A glutamate on a helix, touched by both antibody chains at once, marked this site on a DUF952 domain-containing protein from Bacteroidota.

Target: MIYHLISEAAWNKQIHERVLKVPSLEVEGFIHCCTQQQIEGVLSRYFKGQTDLLVLAIDEHKLEAELRLEKSTNDELFPHVYGAINKGAILSVNRVGKQN

Starting antibody Fv: VH: EVQLQESGPSLVKPSQTLSLTCSVTGDSNTRVNRSWIRKFPGNKLEYMGYIRYKGKTYYHPSLKSRISITRDTSKNQYYLQLNSVTTEDTATYYCARSSPGYWGQGTSVTVSS VL: DIVLTQSPATLSVTPGDSVSLSCRASQSVEIYLHWYQQKSHESPRLLIKYASVLVSGIPSRFSGSGSGTDFTLSINSVETEDFGMYFCQQSFEKLVTFGGGTKLEIK

Computed backbone of the complex, before any changes:
Amino acid sequence: MIYHLISEAAWNKQIHERVLKVPSLEVEGFIHCCTQQQIEGVLSRYFKGQTDLLVLAIDEHKLEAELRLEKSTNDELFPHVYGAINKGAILSVNRVGKQN
Amino acid sequence: EVQLQESGPSLVKPSQTLSLTCSVTGDSNTRVNRSWIRKFPGNKLEYMGYIRYKGKTYYHPSLKSRISITRDTSKNQYYLQLNSVTTEDTATYYCARSSPGYWGQGTSVTVSS
Amino acid sequence: DIVLTQSPATLSVTPGDSVSLSCRASQSVEIYLHWYQQKSHESPRLLIKYASVLVSGIPSRFSGSGSGTDFTLSINSVETEDFGMYFCQQSFEKLVTFGGGTKLEIK
């Protein structure tokens, strides 16, 4: 199971699309994801003080795009998805509380 | 350690094609986008475009008619061609990873008669 | 195009001073804003990614804040090696753009 953090606004713009795309896919070539254990760190580093965030739970076995585990922040391995995320791989969408 | 090195001519005549090579070493991630950026006299930076690992490109609209970005994955090299150059193309040219962090040393190119 | 406006254009300080550099976007770029340092005759070096995330190996005196349209790079207790140019960059759109830069110079 891998996870993606996204604003509710960005998710709602794509609610009817077959796939999820985010800016990093176009500019960097992949979508940033994280493991369950990495969610809190991503929230505190990247989304501090932000509200209206969603956590997408993604079944990596249902992904159409290639998944790679690669070094990123703090030399930790993070899951990177090299393509748009098919909605069929998204198992749940849950609201995240405000981060300090 | 990821290293990018630009190579090519430092002087090009107007109307000619500028051709630059980016050689990449120490990068185990060959799938991130590769890009070209230039810095004009006066410190203005311009993103010229990128190539994805599957070969799809994006180009700055003002350059679209005369720019080409290509790659040779067997050599871990990326290429810039800029056709029909003018003195306004005088700049320092950088290759970069589109994932933030890794720019080459830059190569100074002067377009002059 | 998303225009990034950096201010001030030049900032003259004494080593040990703390400073803040501003980058304002013409429209929201969410957290897709990055900061680079470029010293004379060197390539740009990434300092801060995604508005606030310090890049590995960058001194902790550098920090970034903001989201949307207003972003700040802060340097706590400037050191002599910090003088040079600072650029912001957005990656919210595939047409990537840069700010005009702030020159940090010794007073």

All structures here, and all gains, losses and ties, were computational estimates rather than measurements. Numbering is sequential along each chain; residues marked heavy or light belong to the binder, and the others to the target.

At the start, heavy Asn33 and heavy Tyr50 met the helical stretch from Glu26 to Glu28. Light CDR3 lay against Pro23 and Val27, while light CDR2 reached Arg45 and Tyr46.

Heavy S28G/N33S/Y50K/S99A seemed highly unfavorable to predicted binding. Heavy Asn33 had hydrogen-bonded to the backbone from Glu26 to Glu28, and heavy Tyr50 to both the backbone and side chain of Glu26; the two replaced serines had made little or no contact. Disturbing that network may have been costly, but the variant could not be placed reliably, and no single replacement could be blamed.

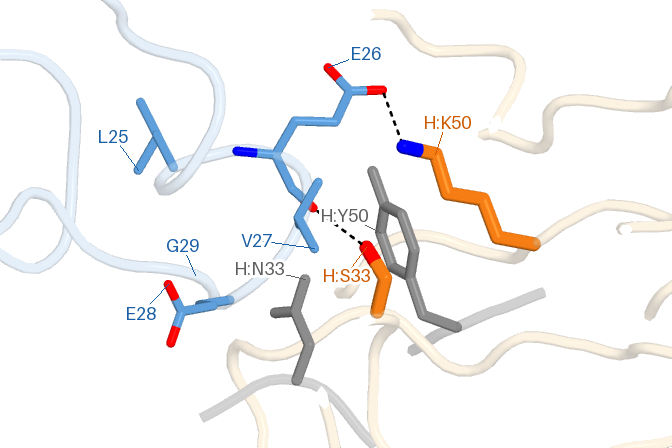
Heavy N33S/Y50K beside Leu25 to Gly29, with old side chains gray, new ones orange and target residues blue. The close-ups each come from a single predicted structure, whose polar contacts are dashed; a bond that most other predictions lack is treated as absent in the text.

The interface with light Y50N was predicted to be far worse than the incumbent's. The tyrosine had hydrogen-bonded to Glu28 and His32 while resting against Tyr46. No dependable arrangement emerged for asparagine, which probably lacked the reach and surface to do both jobs.

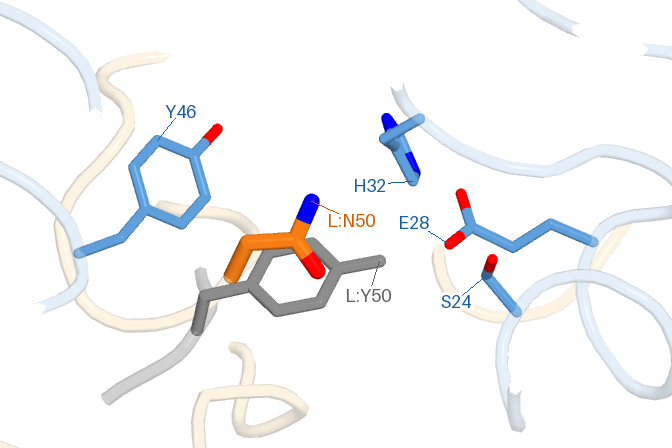
Light Y50N with Glu28, His32 and Tyr46.

The form carrying heavy S99H and light Y50Q was modelled to grip much less tightly. Its position on the target was uncertain. Glutamine offered a longer amide than asparagine but still no ring for Tyr46, and histidine added bulk where heavy Ser99 had only grazed Glu28. Either could have contributed.

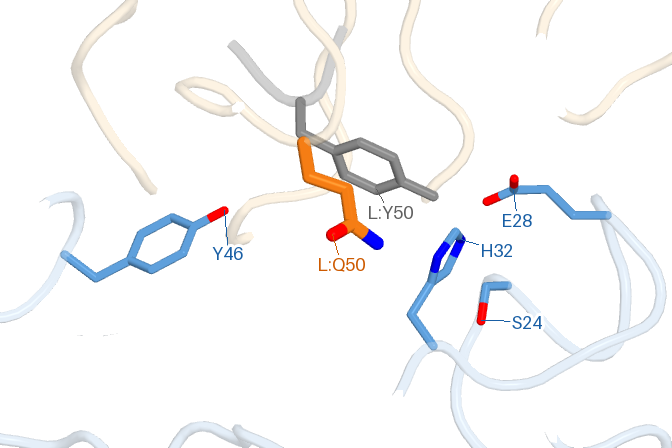
Light Y50Q with Glu28, His32 and Tyr46.

With heavy V32K/Y50Q, predicted engagement remained about steady, and the incumbent stayed. Lysine exchanged the valine's packing against Phe30 for glancing contacts with Glu28, Phe30, Glu70 and Tyr82. Heavy Gln50 kept only the hydrogen bond to the Glu26 backbone, suggesting that a suitable donor could stand in for this tyrosine.

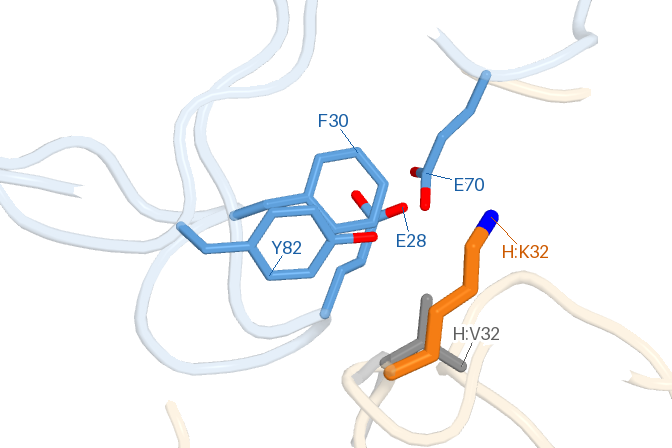
Heavy V32K among Glu28, Phe30, Glu70 and Tyr82.

The light E30H variant was expected to bind less avidly than the incumbent. The glutamate had only brushed Ser7 and Ala10; histidine made no lasting contact, although heavy Ser98 gained packing against Glu28. These small differences did not readily explain the decline.

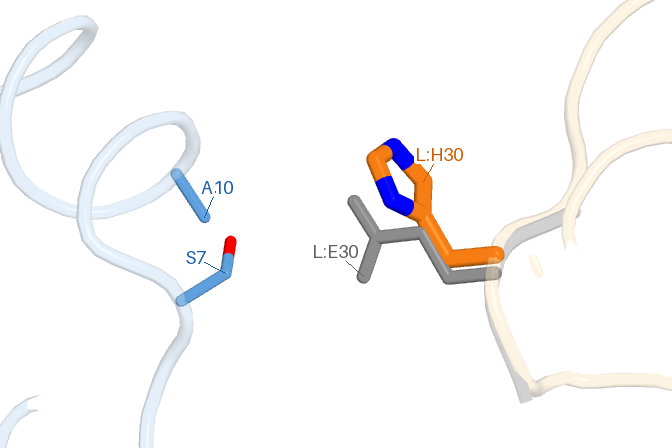
Light E30H near Ser7 and Ala10.

Light S91L/V96T appeared unfavorable to computed binding. Leucine still touched Val27, as the serine had, but threonine lost the valine's contact with it. A polar hydroxyl may have suited this hydrophobic side chain poorly, though the bulkier leucine could also have been responsible. New contacts from heavy Ser99 to Glu28 and Phe30 did not compensate.

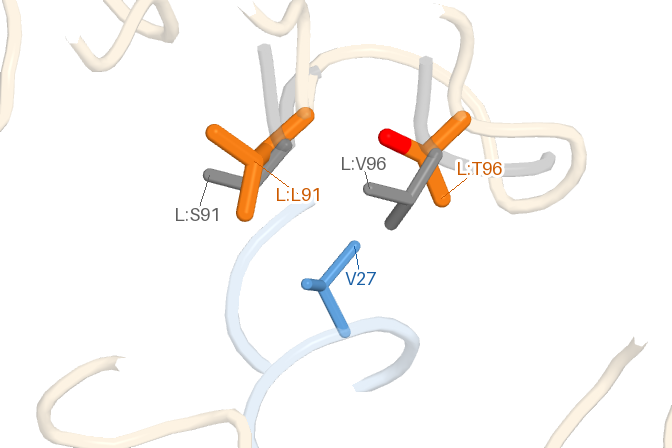
Light S91L/V96T around Val27.

For heavy N33Q, the modelled interface was worse than the incumbent's. Longer by one methylene, glutamine retained the bond to the Val27 backbone and packing against Glu28, but lost the backbone bonds to Glu26 and Glu28. Heavy Tyr50 stopped packing against Glu26, while heavy Arg52 gained a bond to that residue's backbone. The longer amide probably fitted this stretch less well.

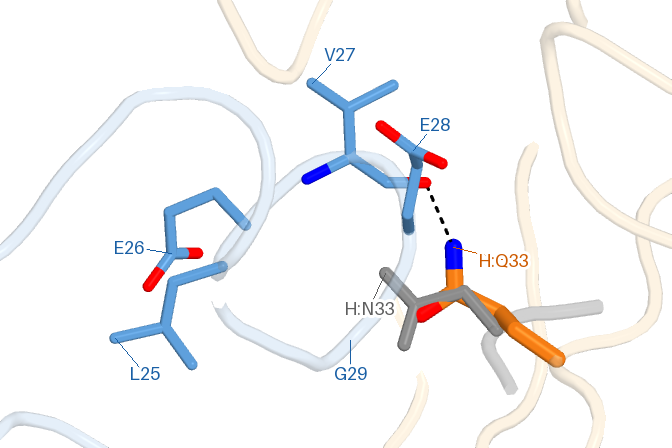
Heavy N33Q along Leu25 to Gly29.

The form combining heavy R31N/Y50W with light E30L/F92L was predicted to hold the target far more loosely. It yielded no trustworthy complex. The replacements removed heavy Arg31, which had formed a salt bridge with Glu66 and leaned on Arg68 and Tyr82, along with the heavy Tyr50 hydroxyl at Glu26, the light Phe92 ring at Pro23 and the charge of light Glu30. Their separate costs remained unknown.

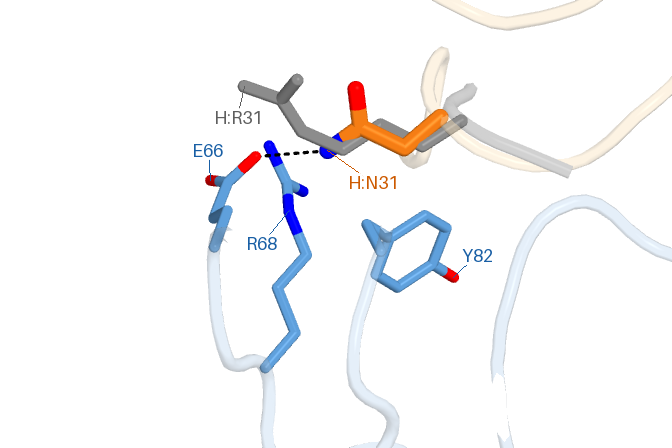
Heavy R31N with Glu66, Arg68 and Tyr82.

With light I31N, predicted engagement intensified, and this variant became the incumbent. Isoleucine had packed against Phe47; asparagine instead hydrogen-bonded to the backbone of Tyr46. Where the helix gave way to a loop, an available backbone group apparently made a polar partner more useful than a hydrophobic one.

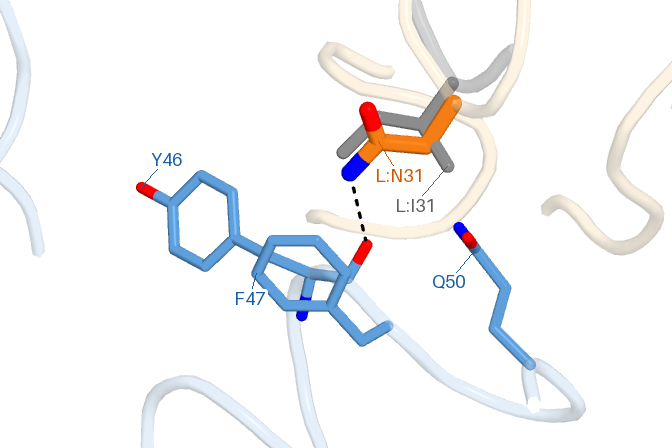
Light I31N near Tyr46, Phe47 and Gln50.

The heavy N33F variant was expected to bind about as well as the new incumbent and was not retained. Phenylalanine gave up the asparagine's hydrogen bonds and lay across Val27, Glu28 and Gly29. Bonds from heavy Asn29 to Tyr82 and heavy Tyr50 to the Glu26 side chain also disappeared, as did heavy Val32's packing against Phe30. The ring's broad surface may have repaid these losses in a way glutamine could not.

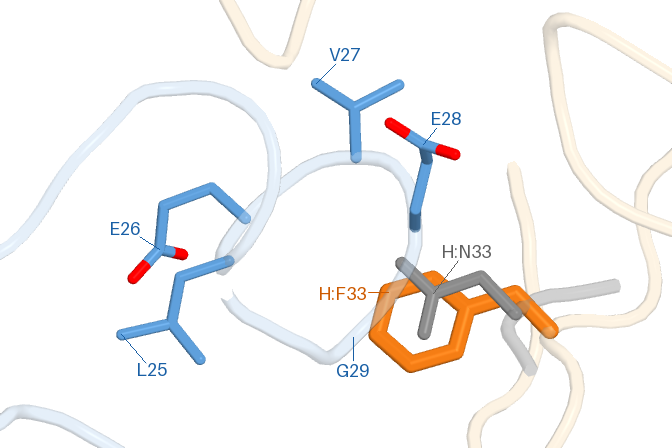
Heavy N33F along Leu25 to Gly29.

Heavy V32Y with light E30S seemed detrimental to modelled binding. Tyrosine kept the Phe30 contact and reached Glu70, but its neighbors changed partners. Heavy Arg31 switched its salt bridge from Glu66 to Glu70, heavy Asn29 lost its bonds to Glu70 and Tyr82, and heavy Tyr53 picked up Tyr82. Serine, meanwhile, lost a hydrogen bond that light Glu30 made to Ser7 in the incumbent. Either disruption could have explained the result.

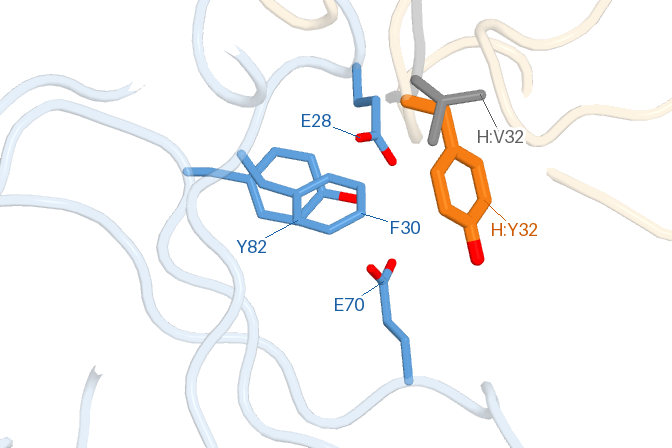
Heavy V32Y among Glu28, Phe30, Glu70 and Tyr82.

The computed interface for light V53A/V55E was better than the incumbent's, and both replacements were carried forward. Alanine preserved the packing against Arg45 and Tyr46 and added a backbone-to-backbone hydrogen bond with Arg45, while light Ser52 gained contact with Lys48. The smaller side chain may have let the loop settle closer. Light position 55 had no stable contact before or after, but an indirect contribution could not be excluded.

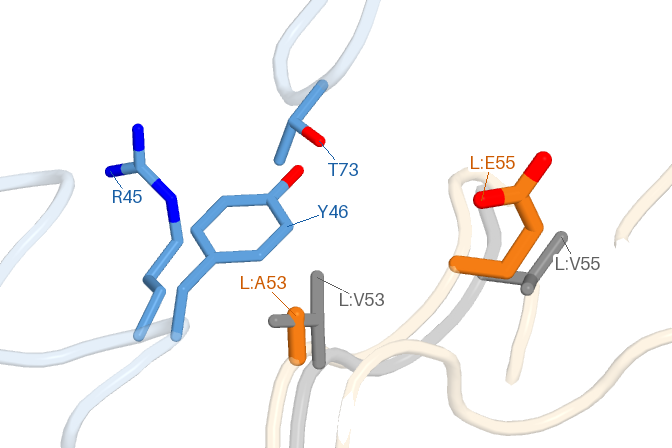
Light V53A/V55E with Arg45, Tyr46 and Thr73.

The heavy V32I form was predicted to grip about as tightly, leaving the incumbent in place. Isoleucine rested against Phe30 just as valine had, and its extra carbon found no new partner.

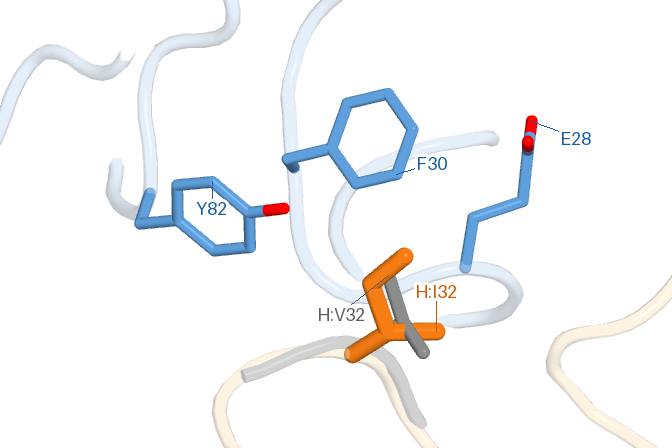
Heavy V32I beside Glu28, Phe30 and Tyr82.

Modelled engagement strengthened with heavy S99A and light S52T/F92Y/E93S, and all four entered the incumbent. Light Thr52 kept the bond to the Arg45 backbone and the Lys48 contact, and light Tyr92 stayed on Pro23. Heavy Ala99 and light Ser93 only skimmed the target, like their predecessors. Heavy Ser98 gained packing against Glu28, but contacts alone hardly explained the improvement. Removing a negative charge near the acidic Glu26 and Glu28 might have helped.

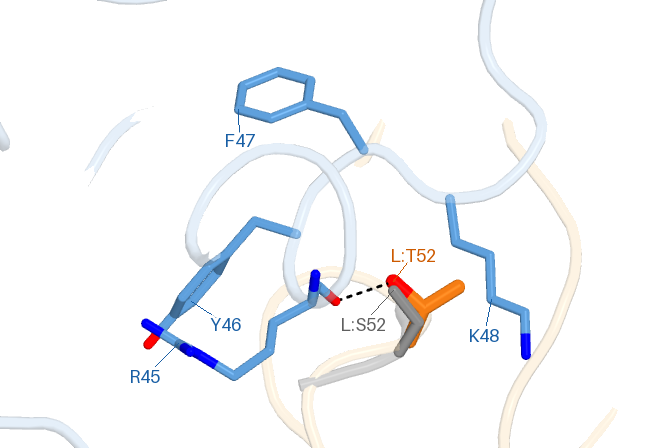
Light S52T beside Arg45 to Lys48.

The variant with heavy Y50F and light V96F was expected to bind far less avidly than the incumbent. Lacking the hydroxyl, heavy Phe50 lost the hydrogen bonds to Glu26, including the backbone bond that glutamine had preserved. Light Phe96 still met Val27 and light Lys94 gained contact with Glu26, but heavy Asn33 lost its backbone bond with Glu28. The missing donor, crowding at Val27, or both may have been responsible.

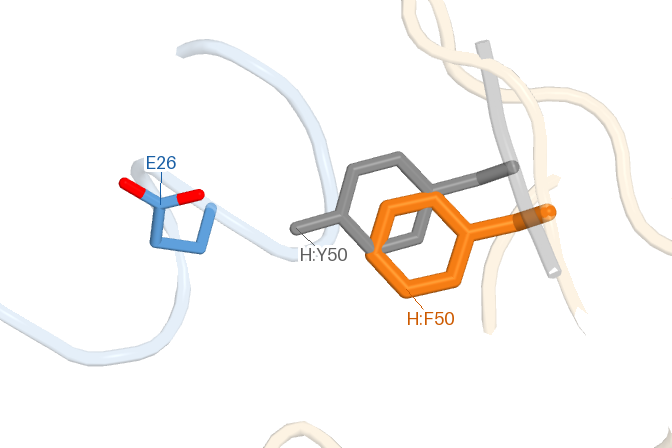
Heavy Y50F beside Glu26.

Heavy V32I with light S93P appeared strongly unfavorable to predicted binding. Isoleucine again met Phe30, while proline pressed against Pro23, Glu26 and Val27, where serine had merely grazed Val27. Heavy Tyr50 lost its bond to the Glu26 side chain, and light Ser91 its Val27 contact. Because heavy V32I alone had been neutral in the previous incumbent, suspicion fell on proline, whose constrained backbone may have reshaped light CDR3.

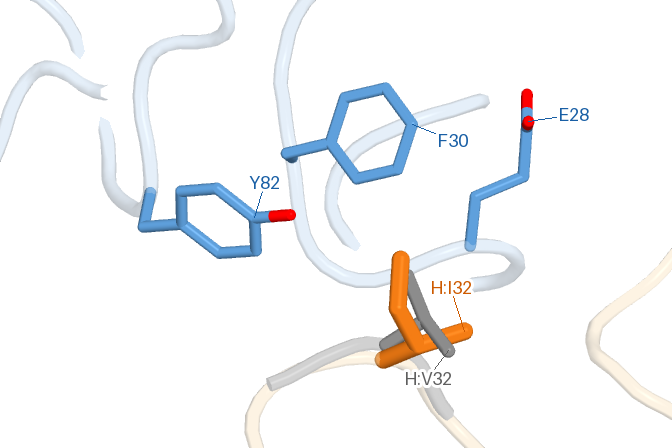
Heavy V32I with Glu28, Phe30 and Tyr82.

The best design overall carried heavy S99A and light I31N/S52T/V53A/V55E/F92Y/E93S. It was predicted to be far better than the start, with a confidently modelled interface.

Final design: VH: EVQLQESGPSLVKPSQTLSLTCSVTGDSNTRVNRSWIRKFPGNKLEYMGYIRYKGKTYYHPSLKSRISITRDTSKNQYYLQLNSVTTEDTATYYCARSAPGYWGQGTSVTVSS VL: DIVLTQSPATLSVTPGDSVSLSCRASQSVENYLHWYQQKSHESPRLLIKYATALESGIPSRFSGSGSGTDFTLSINSVETEDFGMYFCQQSYSKLVTFGGGTKLEIK

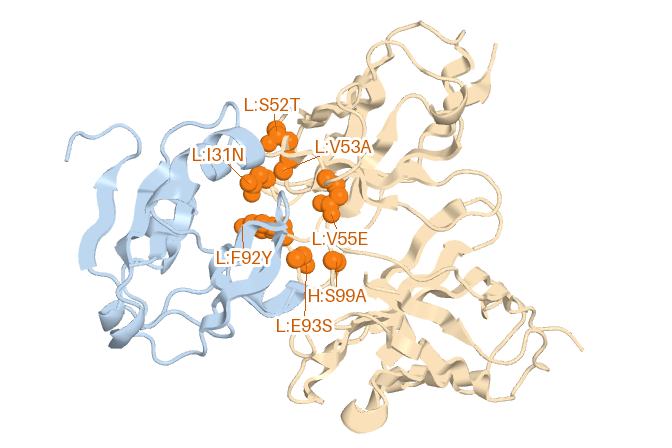
The whole final complex, target pale blue and binder pale orange, with side chains that differ from the start as orange spheres.

The predictions favored tyrosine at light 50, spanning Glu28, His32 and Tyr46, and a hydrogen-bond donor at heavy 50 for the Glu26 backbone. Heavy 33 accepted asparagine or phenylalanine, while glutamine fared worse. The backbone of Arg45 and Tyr46 was best served by asparagine at light 31 and, on evidence from combined replacements, small residues at light 52 and 53. The best design also kept an aromatic ring at light 92 for Pro23, compact side chains at light 91 and 96 for Val27, and heavy Arg31 for Glu66; heavy 32, beside Phe30, tolerated some variation. The predictions argued against amides at light 50 and against replacing light Glu30. Less certainly, since each came with another change, they disfavored phenylalanine at heavy 50, threonine or phenylalanine at light 96, and proline at light 93.